Side-chain changes in a nanobody against a Rhodobacterales tail assembly chaperone

The starting design is a 116-residue nanobody (VHH) that sits against a largely helical surface of a tail assembly chaperone from Rhodobacterales, using all three CDRs and part of its framework. Every structure here is predicted, and every binding outcome is inferred from those structures rather than measured.

Target sequence: MTKFILADTPRYWWPVVVNMPDTDNPGQFAERTFKVLFEPRDQDAEAAERACVLAILDVEEQLKEDRMSLAAVIKDWDEIVDTDKTPVPFNAAKVDQMLRQPWARVAVWTAYHESMAGGAHLGN

Starting design: EVQLVESGGGQVETGGSLRLSCQASGSTFRIYEMAWFRQRPGKEREFVATIFPVTGFPTYGSSVKGRFTISRDNAKSTVYLQMNSLKPEDTAVYYCYADSNFGISWGQGTQVTVSS

The predicted pose of the binder on its target:
Amino acid sequence: MTKFILADTPRYWWPVVVNMPDTDNPGQFAERTFKVLFEPRDQDAEAAERACVLAILDVEEQLKEDRMSLAAVIKDWDEIVDTDKTPVPFNAAKVDQMLRQPWARVAVWTAYHESMAGGAHLGN
Amino acid sequence: EVQLVESGGGQVETGGSLRLSCQASGSTFRIYEMAWFRQRPGKEREFVATIFPVTGFPTYGSSVKGRFTISRDNAKSTVYLQMNSLKPEDTAVYYCYADSNFGISWGQGTQVTVSS
């Protein structure tokens, strides 16, 4: 059995599930998946970061800061391809490009929070 | 599109309590965050509390921490703001906010007035 390691800045791979309109089935959503290597902020830093972003009044500036806040905890990715089905390399410009898509941004935020909650499920 | 409707505002004495509700409709299964903001007289809109409906994690502004509680009822697509130990400086229009696959949505606001 592997021992628990107390790390200052743990890193772990986590699946991201994107729900977006299904071009093959009108009116339905399809799941698309990829993986992200997260390095999370602690809970106090997370709360402070979120409060700061939400205090921004201009929507465009708020969304820019939201993308930057999320990008800061993303250290790598896998299973993202372009239209030629070529793997998209991980870099800051490509991360920002991905996060400009609302369903991708929301999916990565959801995955990030789920990874820190230990997979807890909300009752529906 | 997500539509937001606030309710539960009103007038209350210092030290009293109120519970605000915000019900979301439309494409609600794609909402990842809901929040409360307020605009006090003569001031800019400010953050009060937020919750991630999927995980239930709340975050509070410093001026309300310990006095206000945000919660959700995912079956009704509704978030609540329980406001306890109210002070005159809590007087404001309170706005609901949602961030979703379709971007940011705001409610129309509900007035809260705390008298001394």
């Amino acid at each position: 059995m592997t021992k628990f390691i107390l790390a200052d800045t743990p890193r772990y791979w986590w699946p991201v599930v994107v729900n977006m309109p299904d071009t093959d089935n009108p009116g339905q959503f399809a799941e698309r998946t990829f993986k992200v290597l997260f390095e999370p902020r602690d809970q106090d830093a997370e709360a402070a970061e979120r409060a700061c972003v939400l205090a921004i009044l201009d929507v465009e500036e708020q969304l820019k800061e939201d993308r930057m806040s999320l990008a800061a905890v993303i250290k790598d990715w896998d299973e993202i391809v372009d239209t030629d089905k070529t793997p998209v390399p991980f870099n800051a410009a490509k991360v920002d490009q991905m996060l400009r898509q609302p369903w991708a941004r929301v999916a990565v935020w959801t995955a990030y929070h789920e990874s820190m909650a230990g997979g807890a499920h909300l009752g529906n | 599109e997500v539509q937001l409707v606030e309710s539960g505002g009103g007038q209350v004495e210092t030290g009293g309590s109120l519970r605000l509700s915000c019900q979301a409709s439309g494409s609600t299964f794609r909402i990842y965050e809901m929040a409360w903001f307020r605009q006090r007289p003569g001031k800019e809109r400010e953050f009060v509390a937020t919750i991630f409906p999927v995980t239930g994690f709340p975050t509070y502004g410093s001026s309300v921490k310990g006095r206000f509680t945000i919660s959700r009822d995912n079956a009704k697509s509704t978030v609540y703001l329980q406001m306890n130990s109210l002070k005159p400086e809590d007087t404001a229009v309170y706005y609901c906010y949602a961030d979703s696959n379709f971007g940011i949505s705001w409610g129309q606001g509900t007035q809260v007035t705390v008298s001394s």

Numbering is sequential along each chain. In CDR1, Y32 rests on target V106 and W109, and E33 forms a salt bridge with target R50. CDR2 reaches target A47, R50, T110, H113 and E114, while binder F37, F47, T50 and Y97 gather around target L54. In CDR3, D99 pairs with target R105, N101 meets target W103, and I104 lies against target L63. Each design below is made from, and compared with, the best so far, called the reference. All mutations are in the binder.

1. Our model estimates that Y32F, F52L and P53V together boost binding greatly. Without its hydroxyl, the ring at 32 keeps target V106 and W109 and adds T110 and H113. The smaller L52 holds target H113 but leaves R50, and V53 makes no stable contact. Elsewhere, N101 gains a main-chain hydrogen bond with target W103 and F102 reaches target F29, although contacts with target A47 and A51 lapse. The loops may seat better, but no single mutation can be credited. All three carry forward.

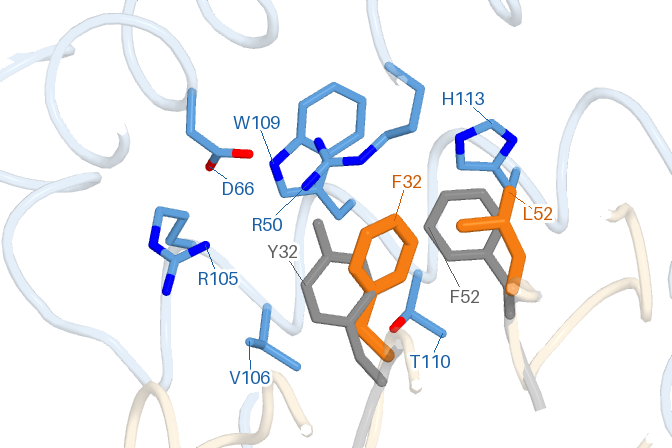
Y32F and F52L near target R50, V106, W109 and H113, with old side chains gray, new ones orange and target residues blue. The close-ups each come from a single predicted structure, whose polar contacts are dashed; the description keeps to bonds found in a majority of the models.

2. Against the reference, Y97I/N101Q/I104V likely loses on binding by a wide margin. I97 only grazes target L54 and has no hydroxyl to bond with target Q62. Q101 lies on target P102 and V106, without the earlier hydrogen bonds to N19 and W103, and V104 trades target L63 for Q62. The binder shifts, suggesting that the altered CDR3 no longer holds it in place. The reference stands.

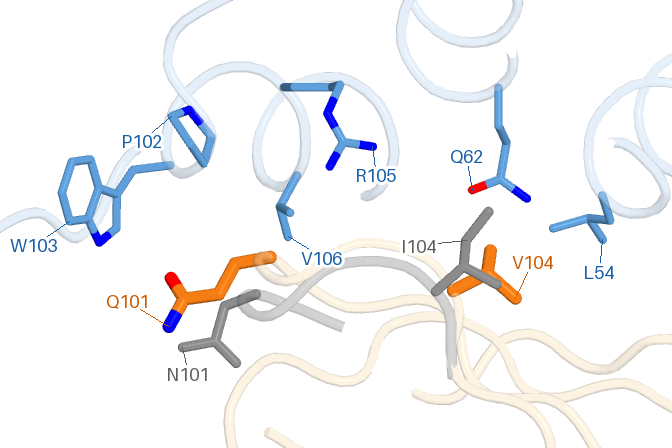
N101Q and I104V near target Q62, P102, W103 and V106, with the old binder laid onto the new pose.

3. In the T50N/F57S/N101Q variant, predicted binding is stronger than in the reference. Q101 keeps the main-chain bond with target W103 and now packs against target N19 as well as hydrogen bonding to it, plausibly through its extra reach. N50 stays on target L54, which E33 now also touches, and S57 replaces a ring that hardly met the target. N101Q also appears in design 2, so its company evidently matters. This design becomes the reference.

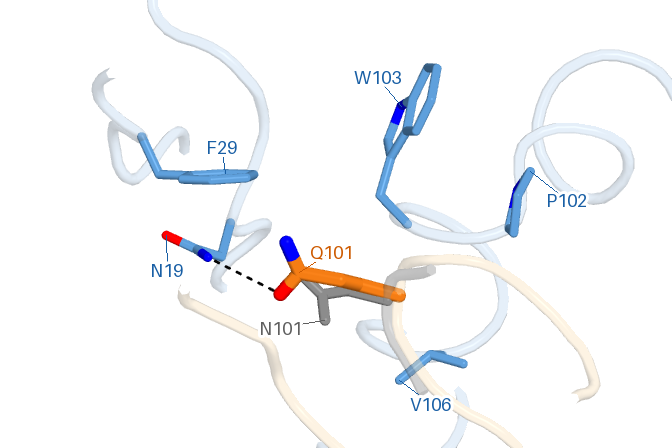
N101Q with target N19, F29, P102, W103 and V106.

4. The V54W/Y97N/Q101V variant is predicted to be far less able to bind the target. It has no reliable pose, so only the old contacts offer clues. Tryptophan may be too bulky where V54 meets target T110 and E114, asparagine lacks the ring that covers target L54, and valine has no amide to offer target N19. None is kept.

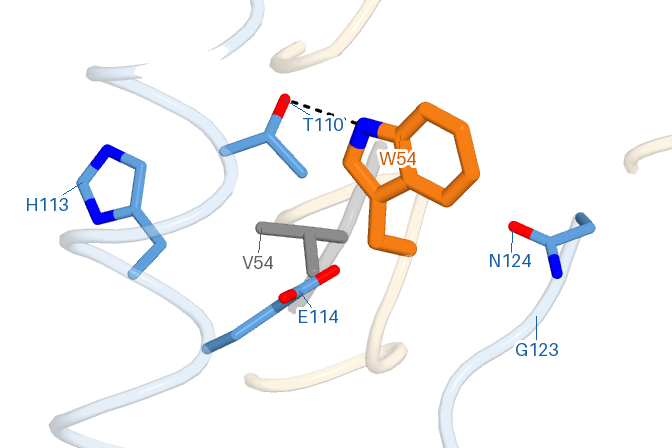
V54W beside target T110, H113 and E114.

5. T55I, S100D and Q101L are expected to make binding much weaker. The binder cannot be placed with confidence. T55 and S100 only skim the target in the reference, but D100 would bring a charge near nonpolar target P102 and V106, and the leucine side chain at 101 cannot hydrogen bond to target N19. Either mismatch could contribute, and the reference is unchanged.

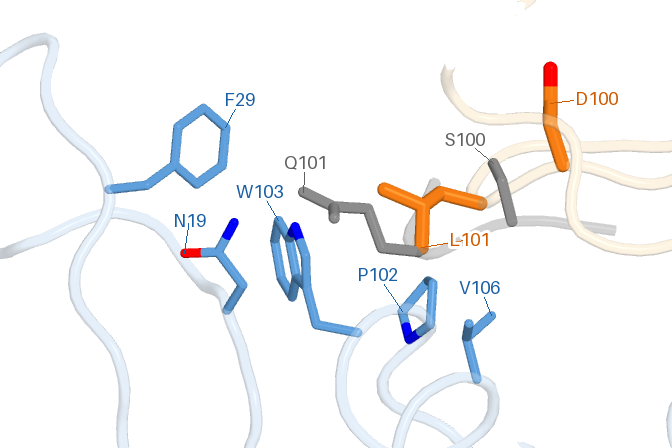
Q101L and S100D near target N19, P102, W103 and V106.

6. With E33G and Y97F, the predicted affinity of the binder for the target falls sharply. No convincing pose emerges. Glycine removes the carboxylate that pairs with target R50 and the carbons that touch target L54, while phenylalanine keeps the ring at 97 but cannot hydrogen bond to target Q62. The two losses cannot be separated, and both mutations are dropped.

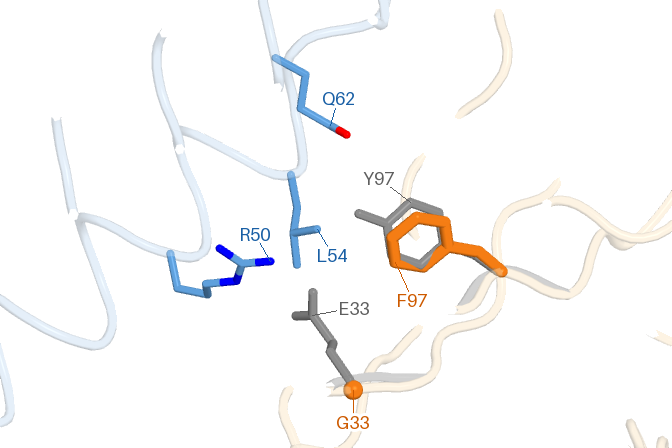
Y97F and E33G near target R50, L54 and Q62, with the variant laid onto the reference pose.

7. Our model estimates that E33D, N50T and I104G diminish binding greatly. The pose is uncertain. Aspartate keeps the charge at 33 but may be too short to pair well with target R50, and glycine at 104 leaves no side chain for target L63. N50T restores a threonine that earlier sat on target L54, making it a less obvious suspect. The reference stays.

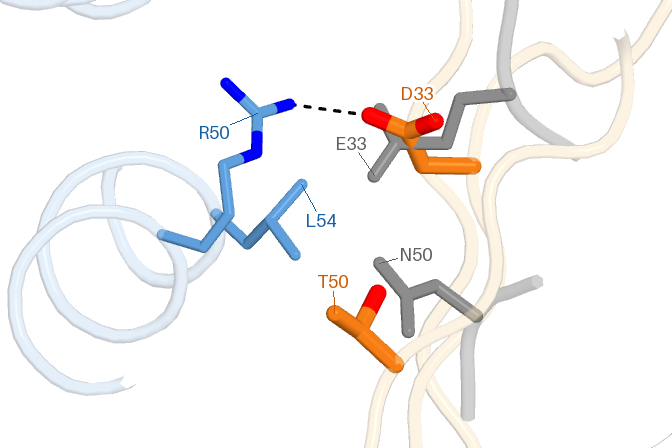
E33D and N50T beside target R50 and L54.

8. Against the reference, N50R/G56F/Y97N likely loses heavily on binding. The model finds no dependable placement. Two binder residues bordering target L54 change at once: position 50 takes a long cation that the target's own R50 may repel, and position 97 loses its ring. G56F also adds bulk where CDR2 may need glycine's flexibility. All are discarded.

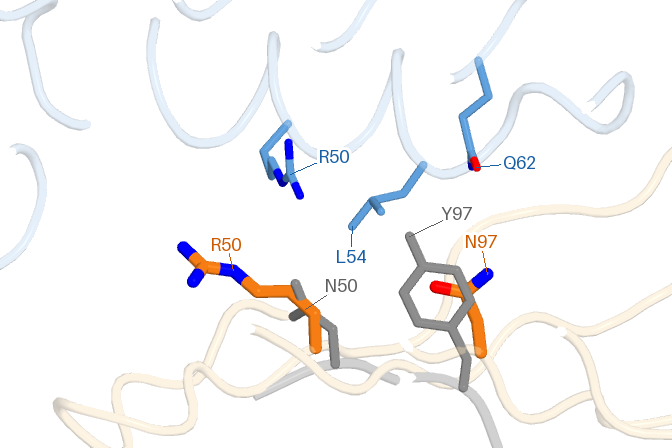
Binder N50R and Y97N with target R50, L54 and Q62.

9. In the F32W/T59I variant, modelled binding is stronger than in the reference. The larger indole at 32 retains target V106, W109 and H113 and extends to R50, spanning two helical segments. Where T59 had no stable contact, I59 lies against target A47 and R50. Both mutations plausibly bury more nonpolar surface around the arginine that binder E33 engages, though their shares are unknown. Both enter the reference.

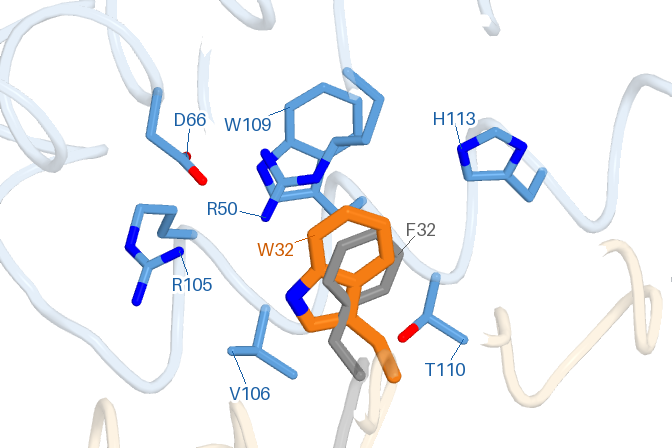
F32W among target R50, V106, W109 and H113.

10. The L52F/F102P/I104A variant is expected to leave the binder much less able to bind. Its pose is unresolved. Proline removes the ring that meets target F29 and constrains the backbone beside Q101, while alanine probably falls short of target L63. L52F returns the original phenylalanine near target H113, now alongside the bulkier W32. None carries forward.

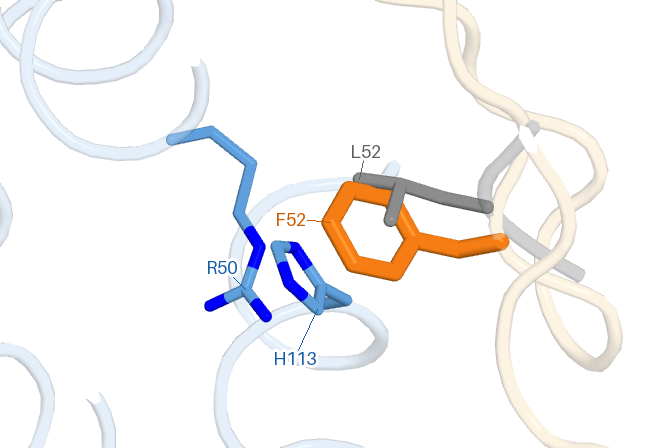
L52F beside target R50 and H113.

11. F29Y, E33G and G103E make predicted binding far weaker. No trustworthy complex results. As in design 6, glycine cannot form the salt bridge with target R50. Binder F29, which rests on target N19, gains a hydroxyl, and glutamate may crowd the spot where G103 passes target P102 and R105, despite the nearby positive charge. The reference holds.

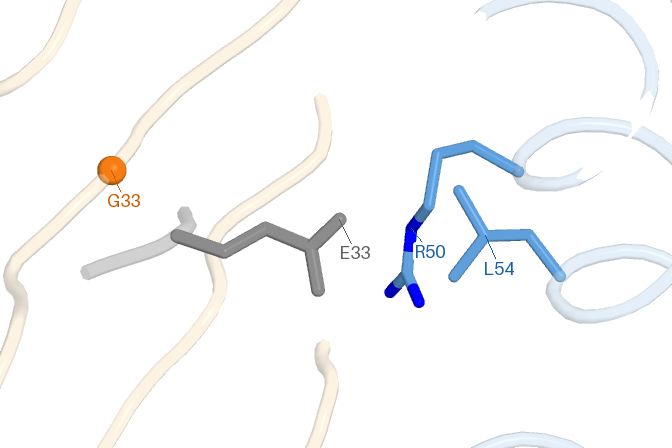
E33G beside target R50 and L54.

12. With E33L, L52Y and I104F, computed affinity falls steeply. L33 still touches target R50 and L54 but forms no salt bridge. Y52 adds target R50 to H113, and F104 spreads from target L63 onto V59 and Q62. Q101, however, loses its main-chain bond with target W103. Broader packing apparently fails to repay these polar losses, and the design is set aside.

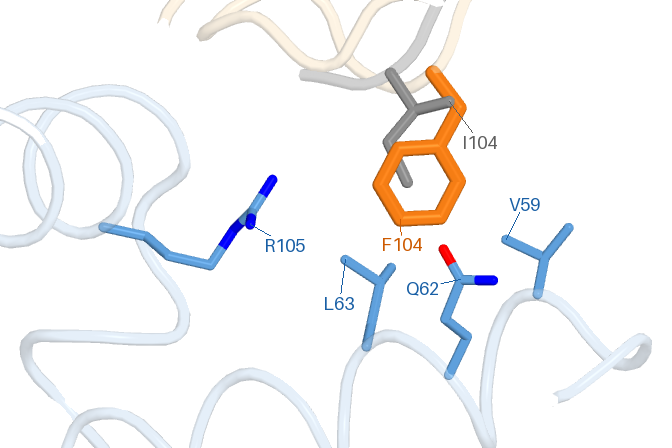
I104F with target V59, Q62, L63 and R105.

13. Our model estimates that W32Y, L52I and I104T diminish binding severely. Y32 keeps target V106 and W109 but releases R50 and H113, although I52 still meets that histidine. The smaller, more polar T104 leaves target L63 and only brushes Q62. The main-chain bond between Q101 and target W103 also goes, suggesting a looser fit at both CDR1 and CDR3. The reference remains.

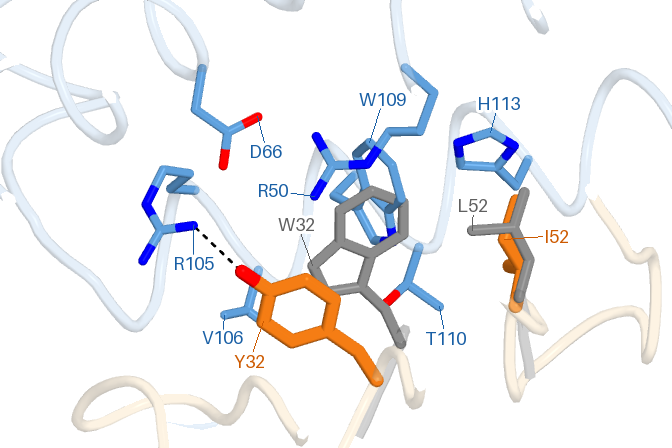
W32Y and L52I near target R50, V106, W109 and H113.

14. Against the reference, W32Y/D99M/Q101S likely loses on binding by a large amount. Y32 hydrogen bonds to target D66 but gives up R50 and H113. M99 lies on target L63 and D66, relieving a like-charge approach to D66 at the cost of the salt bridge with R105. S101 exchanges its bonds to target N19 and W103 for a backbone hydrogen bond with R105. Contacts with target V17 and F29 also lapse, so release of the target's strands may contribute. Nothing is retained.

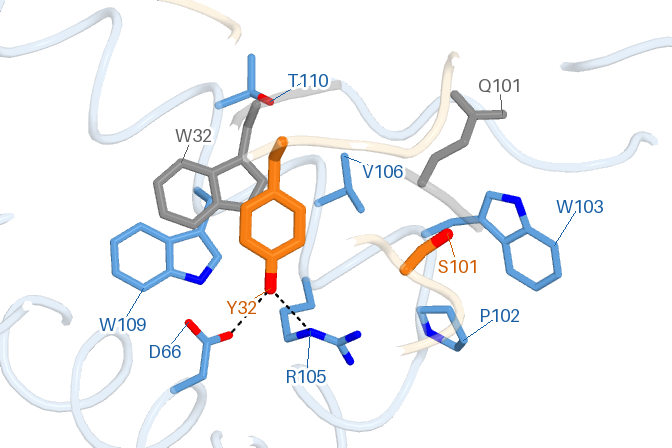
W32Y and Q101S near target D66, P102, W103, R105 and W109.

15. In the F29S/E33D variant, binding is predicted to be much weaker than in the reference. The binder has no well-defined position. Serine removes the ring that covers target N19, and aspartate again shortens the acid facing target R50. This agrees with design 7 that length may matter at 33, though neither isolates it. Both mutations are dropped.

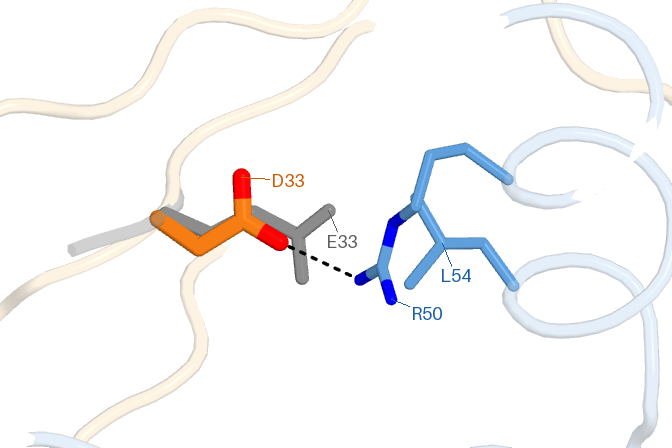
E33D beside target R50 and L54.

16. The W32L/Q101D/G103E variant is modelled as far less able to bind the target. No reliable pose is available. Leucine probably cannot span target R50, V106, W109 and H113 as the indole does. The two new carboxylates also lie close in sequence to binder D99, and repulsion could distort the stretch that bonds to target W103. The reference is unchanged.

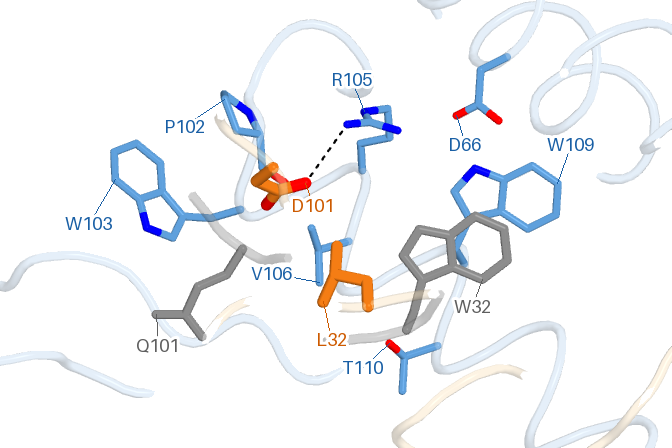
W32L and Q101D near target W103, R105, V106 and W109.

17. F29Y, V54N and Y97L are predicted to make binding much weaker. Placement is again doubtful. Asparagine puts a polar amide where valine fits against target T110, H113 and E114, and leucine, though hydrophobic, may not reach target L54 as tyrosine does. The effect of the added hydroxyl near target N19 is unclear. None is adopted.

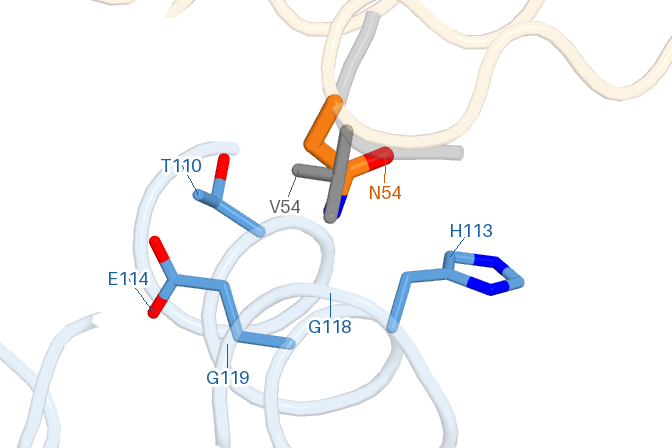
V54N near target T110, H113 and E114, with the variant laid onto the reference pose.

18. With E33D, V54P and D99G, expected affinity falls a long way. The model settles on no clear pose. The salt bridges to target R50 and R105 are both at risk, since one acid is shortened and the other removed, and proline may reshape CDR2 beside target T110 and E114. The reference stands.

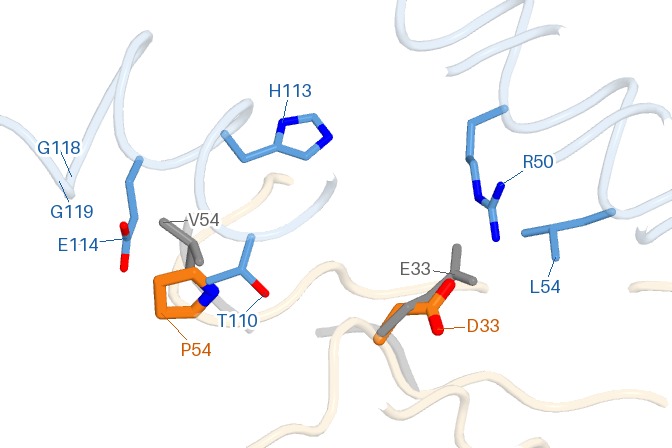
V54P and E33D near target R50, L54, T110 and E114, with the variant laid onto the reference pose.

19. Our model estimates that W32Y, L52Y and F102I diminish binding greatly. Y32 loses target R50 but hydrogen bonds to H113, Y52 picks up target R50, and Y97 regains a hydrogen bond to target Q62. I102 leaves target F29 and scarcely reaches P102. Losing the indole and this aromatic pairing may matter, but the contacts do not fully explain so large a drop. These mutations are not kept.

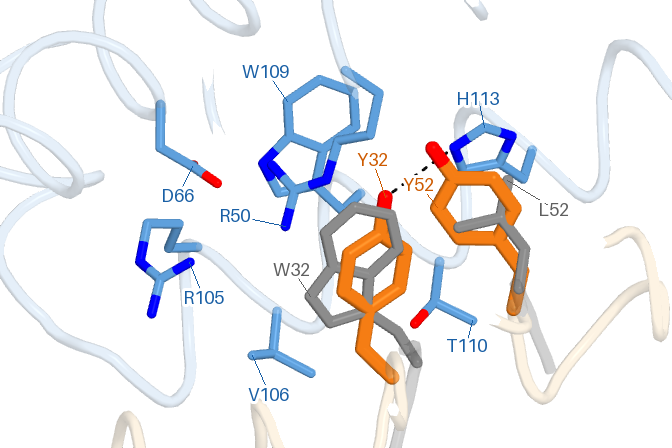
W32Y and L52Y near target R50, V106, W109 and H113.

The best design overall is design 9, which is predicted to bind far better than the start and has a confidently modelled interface. It carries Y32W, T50N, F52L, P53V, F57S, T59I and N101Q.

Final design: EVQLVESGGGQVETGGSLRLSCQASGSTFRIWEMAWFRQRPGKEREFVANILVVTGSPIYGSSVKGRFTISRDNAKSTVYLQMNSLKPEDTAVYYCYADSQFGISWGQGTQVTVSS

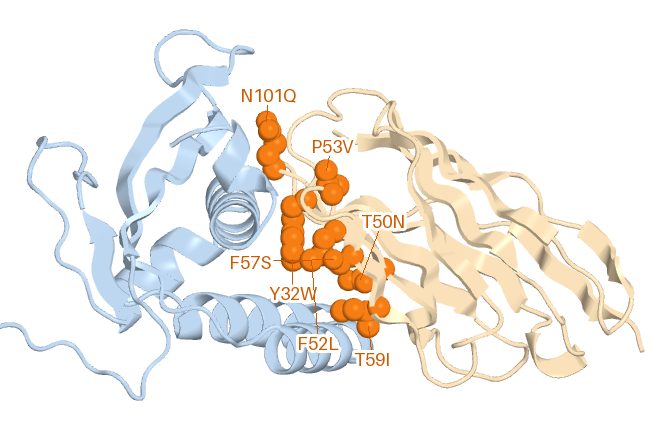
The final complex, with the target pale blue, the binder pale orange and side chains that differ from the start shown as orange spheres.

Because every design changes several residues, preferences at single positions are inferences. The predictions favor a large aromatic at binder position 32, with tryptophan spanning target R50, V106, W109 and H113, and glutamate at 33 to pair with target R50. In CDR2 they favor moderate aliphatic side chains: L52 and V54 around target H113, and I59 on target A47 and R50. Target L54 is enclosed by binder E33, F37, F47, N50 and Y97. The hydrogen bond from Y97 to target Q62 seems dispensable, as the best design lacks it.

In CDR3, the predictions favor an acid at 99 for target R105, glutamine at 101 for target N19 with its main chain bonded to W103, phenylalanine at 102 for target F29, and isoleucine at 104 for target L63. Binder F29 and R30 complete the hold on the target's strands at N19, V17 and E31. The models disfavor combinations that shorten or neutralize E33, replace Y97 or V54, shrink W32, or add acids to CDR3 at 100, 101 or 103. They also disfavor gaining new packing at the expense of existing salt bridges and the main-chain bond to target W103.